The target was a C_GCAxxG_C_C family protein from Akkermansiaceae.

Target sequence: MERIEQALATFRQKPLMYNCAQTVCAAFGREDLVESMASCGGGRAPEGTCGALYGAMQVMPEKSAALLAAFVAANGASTCRELKGCNRVPCQECVRRAASILVELGA

Starting nanobody, numbered sequentially along the chain: EVQLVESGGGQVETGGSLRLSCQASGSISRIVLMAWFRQRPGKEREFVATIIIRNGRTTYGSSVKGRFTISRDNAKSTVYLQMNSLKPEDTAVYYCYALYKRSDSWGQGTQVTVSS

Co-folded model of the target and the binder:
């Protein structure tokens, strides 16, 4: 709960300081990952993966399949293109969902 | 613990169909979701389809949507992947996956080969 609210508060900042991936990593105490996630926003993560989901996978790499499965079940897709297009899932909701799944998995 | 056993893989021509099965055993009442993943030659393991056990909601990867269907039987111990209109790029090892609270299980995988 607390970390989910922190992620959302960070993502709402103006000007936007972090992309989706950086936001998730920072919210879970992984400042060490934030710089390496700079290139993973806006669909630039491997295979076009949602940045929020990709960041969560870096926080708990051993649970990547569970994160992906739960995220897709909730949002209908795993790529930025599909989430924003056909499924109309906004970036803030992707951050909320990815952070929520990390908490449920014990992060 | 949950054990998963896949079956139904094999070789098929482009445009053909195959049905994969995954039988779950052990602590199956704890499963919240079952899925299929695949690993194509030289690629990372990728998502194919999921089914949420409590409500039957399904989700598909974009490359298989409209061609593959995930389903389960009445006993809820077996999950299927119906693969239609198969293409050579569907050639992969297909893995059954089960997620339960704070843990998961994988099957050993079954090879699907689509010849051109």
């Amino acid at each position: 709960m607390e970390r989910i609210e922190q992620a959302l508060a960070t993502f709402r900042q103006k000007p936007l300081m972090y992309n989706c991936a950086q936001t998730v990593c920072a919210a879970f105490g992984r400042e060490d990952l934030v710089e390496s996630m700079a290139s993973c926003g806006g669909g630039r993560a491997p295979e076009g993966t949602c940045g929020a989901l990709y960041g969560a996978m870096q926080v708990m790499p051993e649970k990547s399949a569970a994160l992906l499965a739960a995220f897709v079940a909730a949002n209908g897709a795993s790529t930025c293109r599909e989430l924003k297009g056909c499924n109309r899932v906004p970036c803030q909701e992707c951050v909320r969902r990815a952070a929520s799944i990390l908490v449920e998995l014990g992060a | 613990e949950v054990q998963l056993v896949e079956s139904g893989g094999g070789q098929v021509e482009t445009g053909g169909s195959l049905r994969l099965s995954c039988q779950a055993s052990g602590s199956i009442s704890r499963i919240v979701l079952m899925a299929w993943f695949r690993q194509r030659p030289g690629k990372e393991r990728e998502f194919v389809a999921t089914i949420i056990i409590r409500n039957g909601r399904t989700t598909y990867g974009s490359s298989v949507k409209g061609r593959f269907t995930i389903s389960r039987d009445n006993a809820k111990s077996t999950v299927y992947l119906q693969m239609n209109s198969l293409k050579p790029e569907d050639t992969a090892v297909y893995y059954c996956y089960a997620l339960y609270k704070r843990s998961d299980s994988w099957g050993q995988g079954t090879q699907v080969t689509v010849s051109s």

All structures and binding outcomes described here were computational predictions, and none was measured.

The first candidate combined Arg57Lys in CDR2 with Asp104Glu in CDR3. The original arginine grazed target Ala73, and the aspartate grazed target Ala66. Together the substitutions were predicted to be helpful, and the candidate became the working design. Lys57 hydrogen-bonded to the Ala73 backbone, while the longer Glu104 brushed target Glu62, Ala65 and Ala66. Binder Thr50 also gained contact with Ala73, and binder Arg102 with target Leu105 and Gly106. Neither substitution could be credited alone.

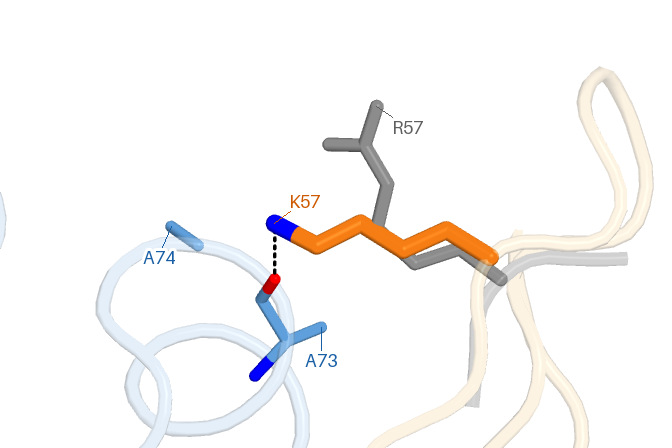
Arg57Lys near target Ala73 and Ala74, with the old side chain gray, the new one orange and target residues blue. Dashes in these pictures mark polar contacts in a single prediction; the text follows the consensus of the predictions, so the two can differ.

Thr59Gly removed a CDR2 side chain that rested against target Val72 and Gly76. This was predicted to be helpful and was carried forward. Gly59 hardly reached either residue, and binder Lys57 lost its bond to target Ala73, but binder Phe47 and Thr50 now met target Ala69, with Thr50 also reaching Val72. Removing the threonine probably let its neighbors settle closer to the target helix.

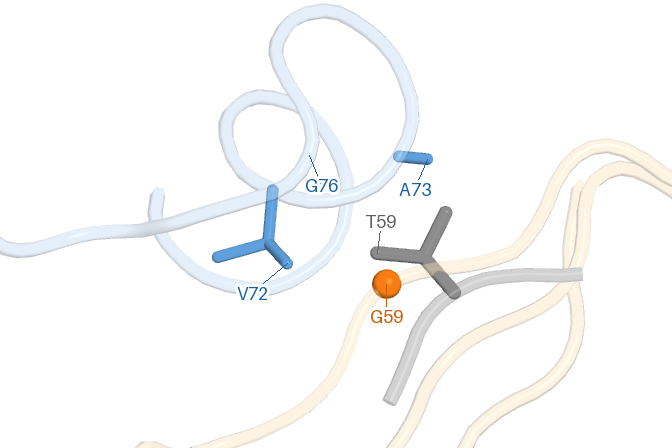
Thr59Gly beside target Val72, Ala73 and Gly76.

The next candidate paired Thr50Ile with Glu104Arg. Thr50, in CDR2, lay against target Ala69, Val72 and Ala73, whereas binder Glu104 only skimmed Glu62, Ala65 and Ala66. The pair was predicted to be severely harmful, and no reliable binding arrangement emerged. Isoleucine may have crowded the helix, or the charge reversal may have been unfavorable near target Lys63.

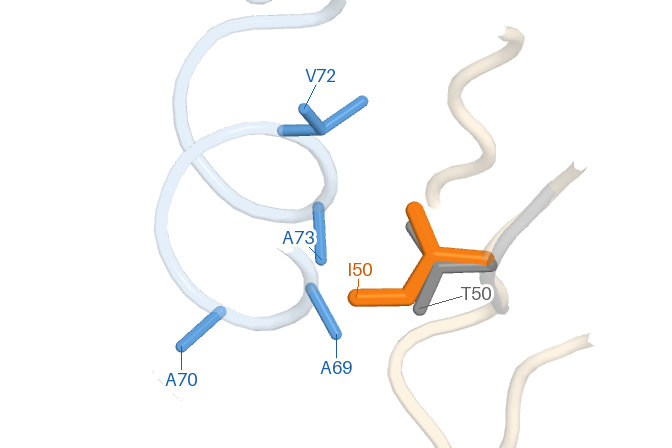
Thr50Ile, laid onto the earlier design's pose, with target Ala69, Ala70, Val72 and Ala73.

Tyr97Gln and Arg102Lys both altered CDR3. Tyr97 covered target Ala65 and hydrogen-bonded to the Ala66 backbone. Arg102 bonded through its own backbone to target Lys63, bonded to the backbone of target Glu104, and leaned on Leu105. The prediction was that these substitutions were very harmful, leaving the binder's placement uncertain. Keeping a positive charge at 102 was thus not enough, although the loss could have come from the aromatic ring, the guanidinium group or both.

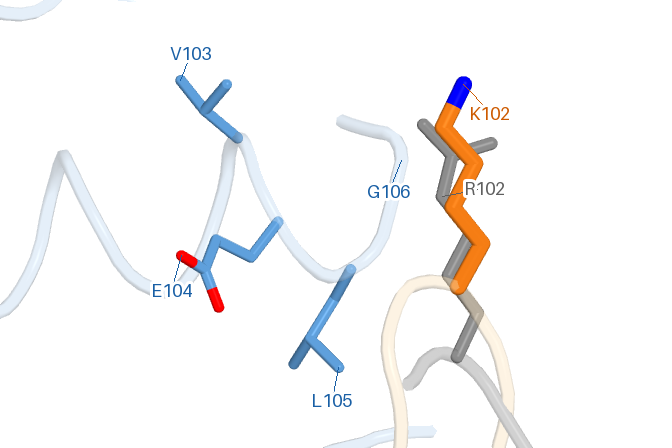
Arg102Lys with target Val103, Glu104, Leu105 and Gly106.

Glu104Gln neutralized the binder glutamate that lay loosely beside target Glu62, Ala65 and Ala66. It was predicted to be harmless, with no clear gain, so the working design stood. Gln104 hydrogen-bonded to the Glu62 backbone and contacted target Lys63, while binder Arg102 lost its bond to target Glu104 and other contacts shifted. A negative charge appeared dispensable here.

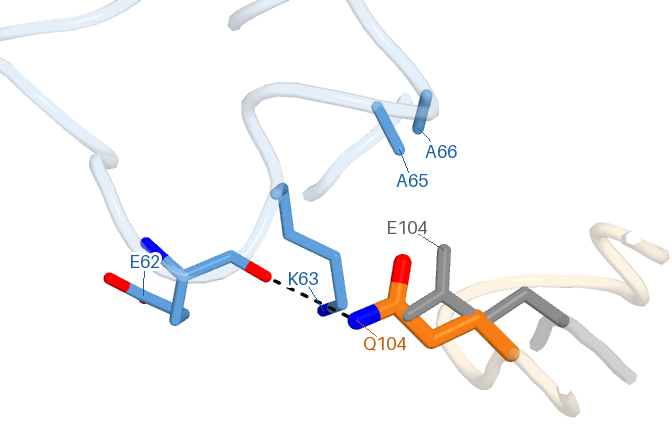
Glu104Gln near target Glu62, Lys63, Ala65 and Ala66.

Ala35Gly in CDR1 was then combined with Arg102Gly. The alanine had only slight contact with target Ala69, while the arginine engaged target Lys63, Glu104 and Leu105. This combination was predicted to be harmful. Neither glycine held a consistent contact, and target Ala69 exchanged binder Thr50 for Tyr97 as a partner. Losing the arginine's reach seemed the likelier cause, though the glycines might also have loosened the binder.

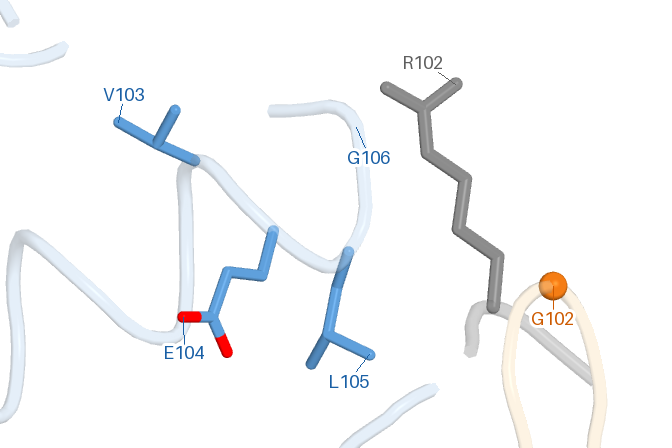
Arg102Gly with target Val103, Glu104, Leu105 and Gly106.

Another candidate carried Lys57Asp and Arg102Tyr. In the working design, Lys57 hydrogen-bonded to the backbone of target Ala74, and Arg102 spanned target Lys63, Glu104 and Leu105. The outcome was predicted to be harmful. Asp57 merely brushed target Ala73, and Tyr102 found no lasting partner. Aspartate cannot ordinarily donate a hydrogen bond to a backbone carbonyl, and tyrosine's bulk apparently did not replace arginine's flexible reach.

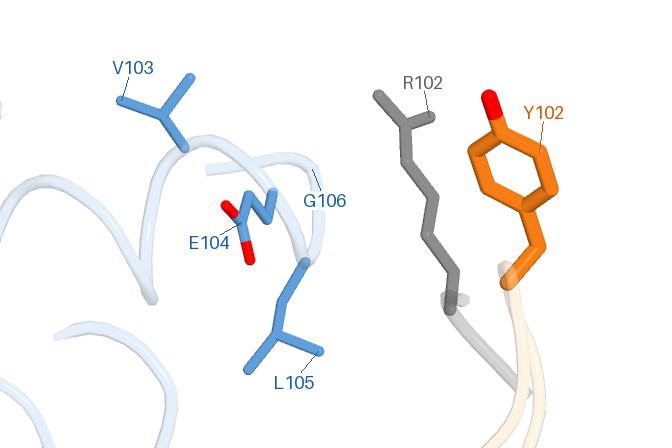
Arg102Tyr with target Val103, Glu104, Leu105 and Gly106.

Thr50Ile was next paired with Lys101Leu in CDR3. The threonine sat against target Ala69, Val72 and Ala73, and the lysine just reached target Leu105. These substitutions were predicted to be strongly harmful, and the complex could not be modelled with confidence. Both candidates containing Ile50 had now fared very poorly, which cast suspicion on that residue without isolating it.

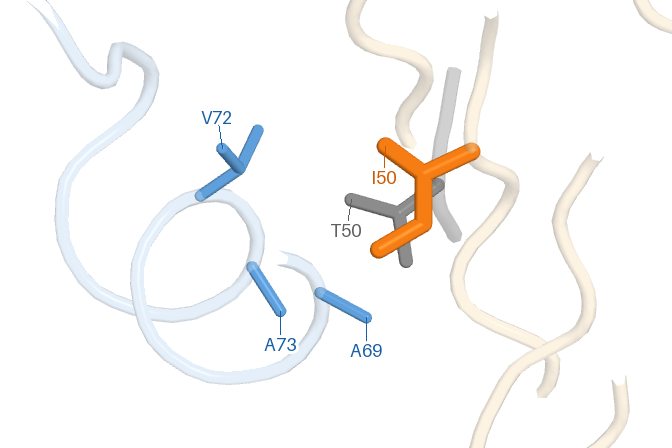
Thr50Ile facing target Ala69, Val72 and Ala73.

Tyr97Asn and Leu99Ser placed small polar residues in CDR3. Tyr97 had contacted target Ala65 and the Ala66 backbone, and Leu99 had covered Ala66. Their replacement was predicted to be harmful. Asn97 made no stable contact, while Ser99 and the backbones of binder Tyr100 and Ser103 hydrogen-bonded to target Lys63. In CDR2, Thr50 lost target Val72 and Ala73, and Lys57 lost its bond to Ala74. The new polar bonds seemingly could not compensate for weaker nonpolar coverage of the helix.

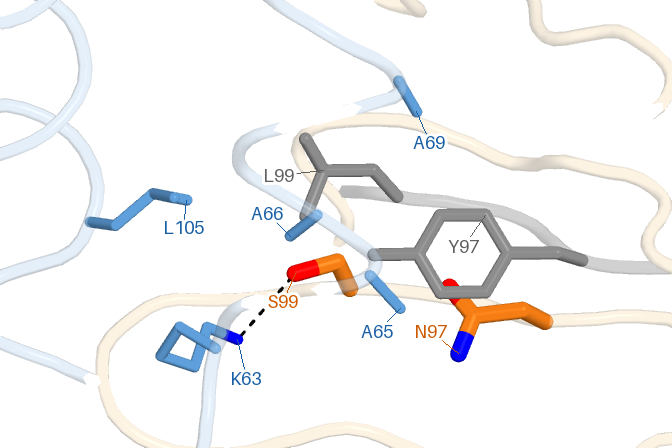
Leu99Ser and Tyr97Asn with target Lys63, Ala65, Ala66, Ala69 and Leu105.

Lys57Arg and Glu104Asp restored two starting residues, replacing the lysine bonded to target Ala74 and the glutamate that skimmed Glu62, Ala65 and Ala66. The reversion was predicted to be harmless but offered no advantage, and it was not kept. Arg57 hydrogen-bonded to the backbones of target Ala73 and Ala74, while Asp104 had no regular contact. With Gly59 present, either long, basic residue appeared to serve at 57, and the first candidate's benefit may have depended on context.

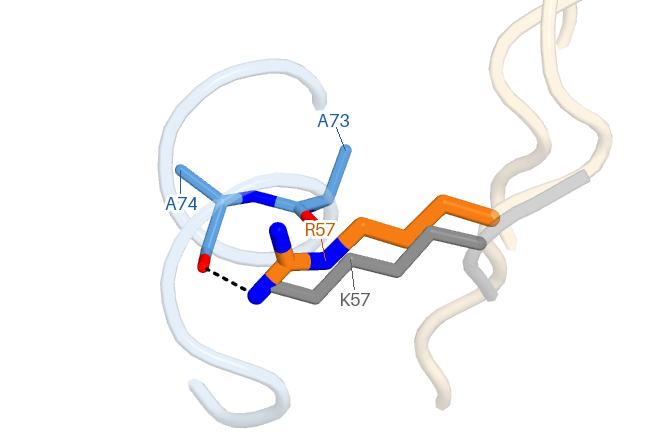
Lys57Arg near target Ala73 and Ala74.

Thr50Asn changed only the binder residue facing target Ala69, Val72 and Ala73. On its own, it was predicted to be severely harmful, and no dependable pose was obtained. The somewhat larger amide probably fitted badly against these small nonpolar residues, where its polar atoms would be difficult to satisfy.

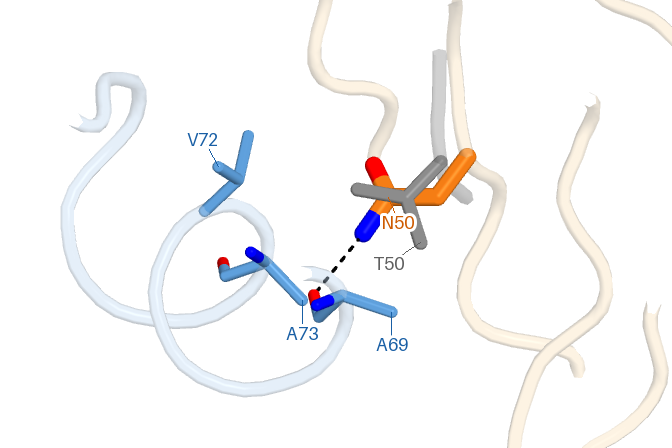
Thr50Asn facing target Ala69, Val72 and Ala73.

Thr50Leu was combined with Lys101Tyr, altering the threonine on that same patch and the lysine at the edge of target Leu105. A very harmful effect was predicted. Leu50 still contacted target Ala69, Val72 and Ala73, but Tyr101 had no steady partner. Binder Leu33 lost target Ala70, Phe47 lost Ala69, and Lys57 lost its bond to Ala74. Leucine may have propped the surfaces apart, although a contribution from Tyr101 could not be excluded.

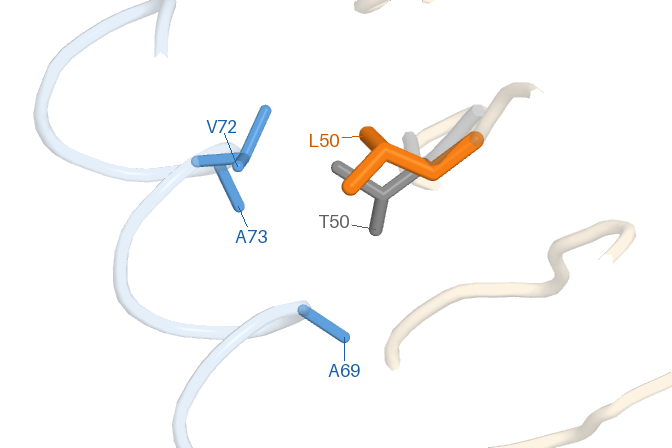
Thr50Leu facing target Ala69, Val72 and Ala73.

Thr50Ser removed a methyl group from the side chain lying on target Ala69, Val72 and Ala73. This substitution was predicted to be harmless, leaving the working design unchanged. Ser50 kept contact with Ala69 and hydrogen-bonded to its backbone, though it no longer rested on Val72 or Ala73. Together with the asparagine, isoleucine and leucine results, this suggested that the position suited a small hydroxyl-bearing residue.

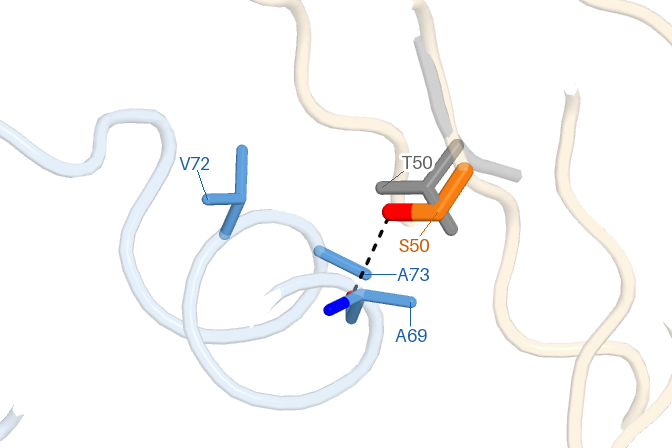
Thr50Ser facing target Ala69, Val72 and Ala73.

Arg102Glu and Glu104Tyr replaced the CDR3 arginine that engaged target Lys63, Glu104 and Leu105, and the glutamate beside target Glu62, Ala65 and Ala66. The pair was predicted to be highly harmful, with no trustworthy placement of the binder. A glutamate at 102 could not donate arginine's side-chain hydrogen bonds and might have been repelled by target Glu104. The tyrosine's share remained unknown.

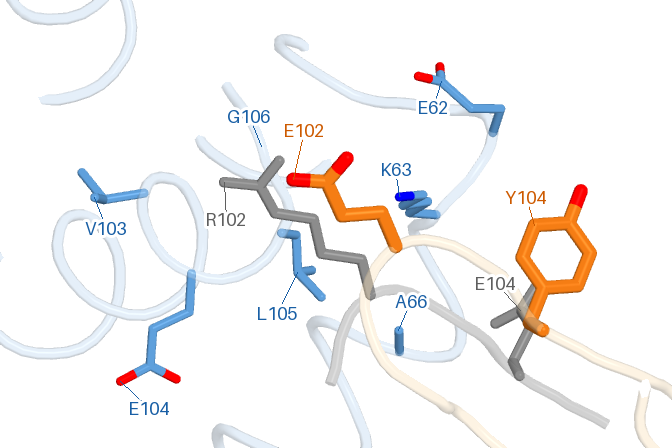
Arg102Glu and Glu104Tyr with target Glu62, Lys63, Ala66, Val103, Glu104, Leu105 and Gly106.

Glu104Asp alone shortened the binder side chain that brushed target Glu62, Ala65 and Ala66. It was predicted to be harmless and, bringing no benefit, was set aside. Asp104 made no persistent contact. Since aspartate, glutamate and glutamine performed similarly, this position probably contributed little to the working design's predicted binding.

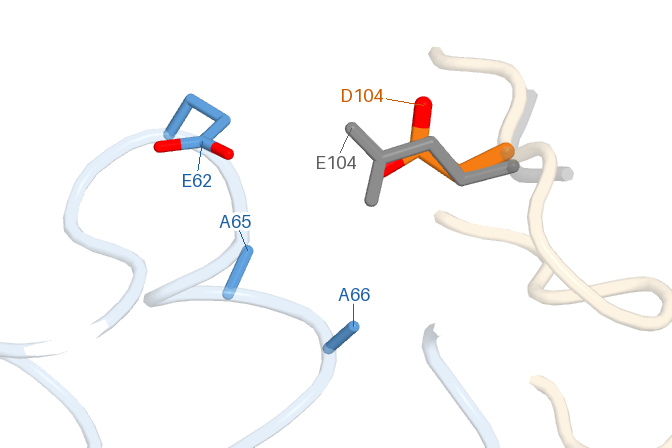
Glu104Asp near target Glu62, Ala65 and Ala66.

Leu33Tyr in CDR1 was introduced with Ile52Thr in CDR2. Leu33 lay against target Ala69 and Ala70, and Ile52 against Ala73. Jointly they were predicted to be helpful, and this candidate became the working design. Tyr33 covered Ala70 and Ala73, while Thr52 only grazed Ala73. Binder Thr50 gained a hydrogen bond to the Ala69 backbone, binder Tyr60 formed a backbone-to-backbone bond with target Gly76, and Tyr97 replaced Phe47 against Ala69. The smaller residue at 52 may have made room for the ring to lie over the alanines.

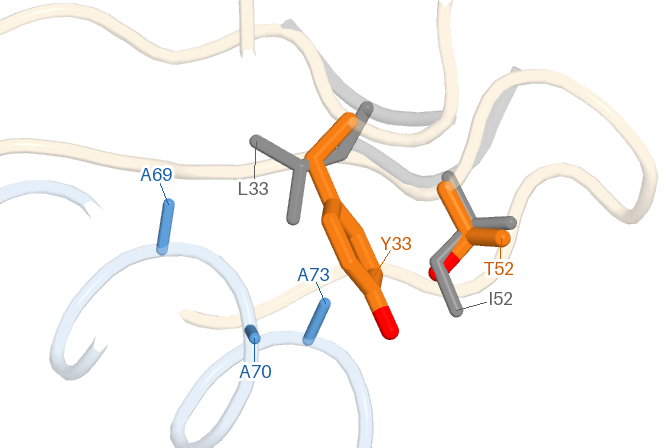
Leu33Tyr and Ile52Thr with target Ala69, Ala70 and Ala73.

Tyr33Leu and Gly59Thr reverted the tyrosine covering target Ala70 and Ala73 and the glycine lightly touching Val72 and Gly76. Reverting them was predicted to be harmful. Leu33 contacted target Ala69, Thr59 again pressed on Val72 and Gly76, and binder Lys57 bonded to the Ala73 backbone. However, binder Thr50 lost its contacts with Ala69 and Val72, including its hydrogen bond. This agreed with the earlier inference that threonine at 59 held Thr50 away from the helix, although losing the ring may also have mattered.

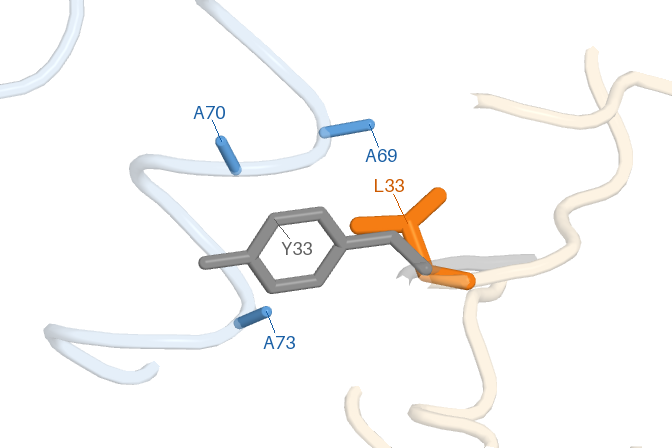
Tyr33Leu with target Ala69, Ala70 and Ala73.

The best design overall therefore carried Leu33Tyr, Ile52Thr, Arg57Lys, Thr59Gly and Asp104Glu. It was predicted to bind far better than the starting nanobody, with moderate confidence in the modelled interface.

Final sequence: EVQLVESGGGQVETGGSLRLSCQASGSISRIVYMAWFRQRPGKEREFVATITIRNGKTGYGSSVKGRFTISRDNAKSTVYLQMNSLKPEDTAVYYCYALYKRSESWGQGTQVTVSS

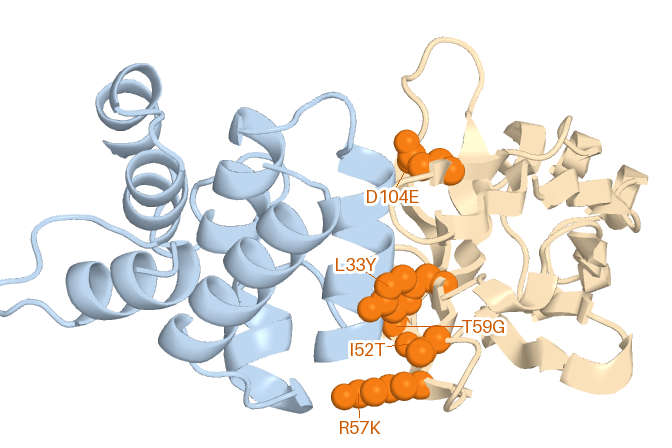
The whole final complex, with the target pale blue, the binder pale orange and side chains differing from the start shown as orange spheres.

The predictions favored a binder that lay close against the target's alanine-rich helix, from Ala65 to Ala74. Aromatic and nonpolar side chains covered this surface: binder Phe37, Tyr97 and Trp106 at Ala65, Tyr97 and Leu99 at Ala66, Phe47 at Leu68 and Val72, and Tyr33 at Ala70 and Ala73. Among them, the favored CDR2 residues were small, with threonine or serine at 50, glycine at 59, and threonine at 52 when paired with Tyr33.

At the edges, the predictions favored lysine or arginine at binder position 57 to reach the target backbone, and arginine at 102 to engage target Lys63, Glu104 and Leu105. The final model also held salt bridges from binder Lys65 to target Glu82 and from binder Glu104 to target Lys63, although position 104 had earlier tolerated aspartate and glutamine.

The clearest things to avoid were asparagine at 50 and a return to threonine at 59. Bulky aliphatic residues at 50, polar replacements for Tyr97 and Leu99, aspartate at 57, and every replacement tried for Lys101 or Arg102 were also disfavored, but only in paired substitutions, so their individual costs remained inferences.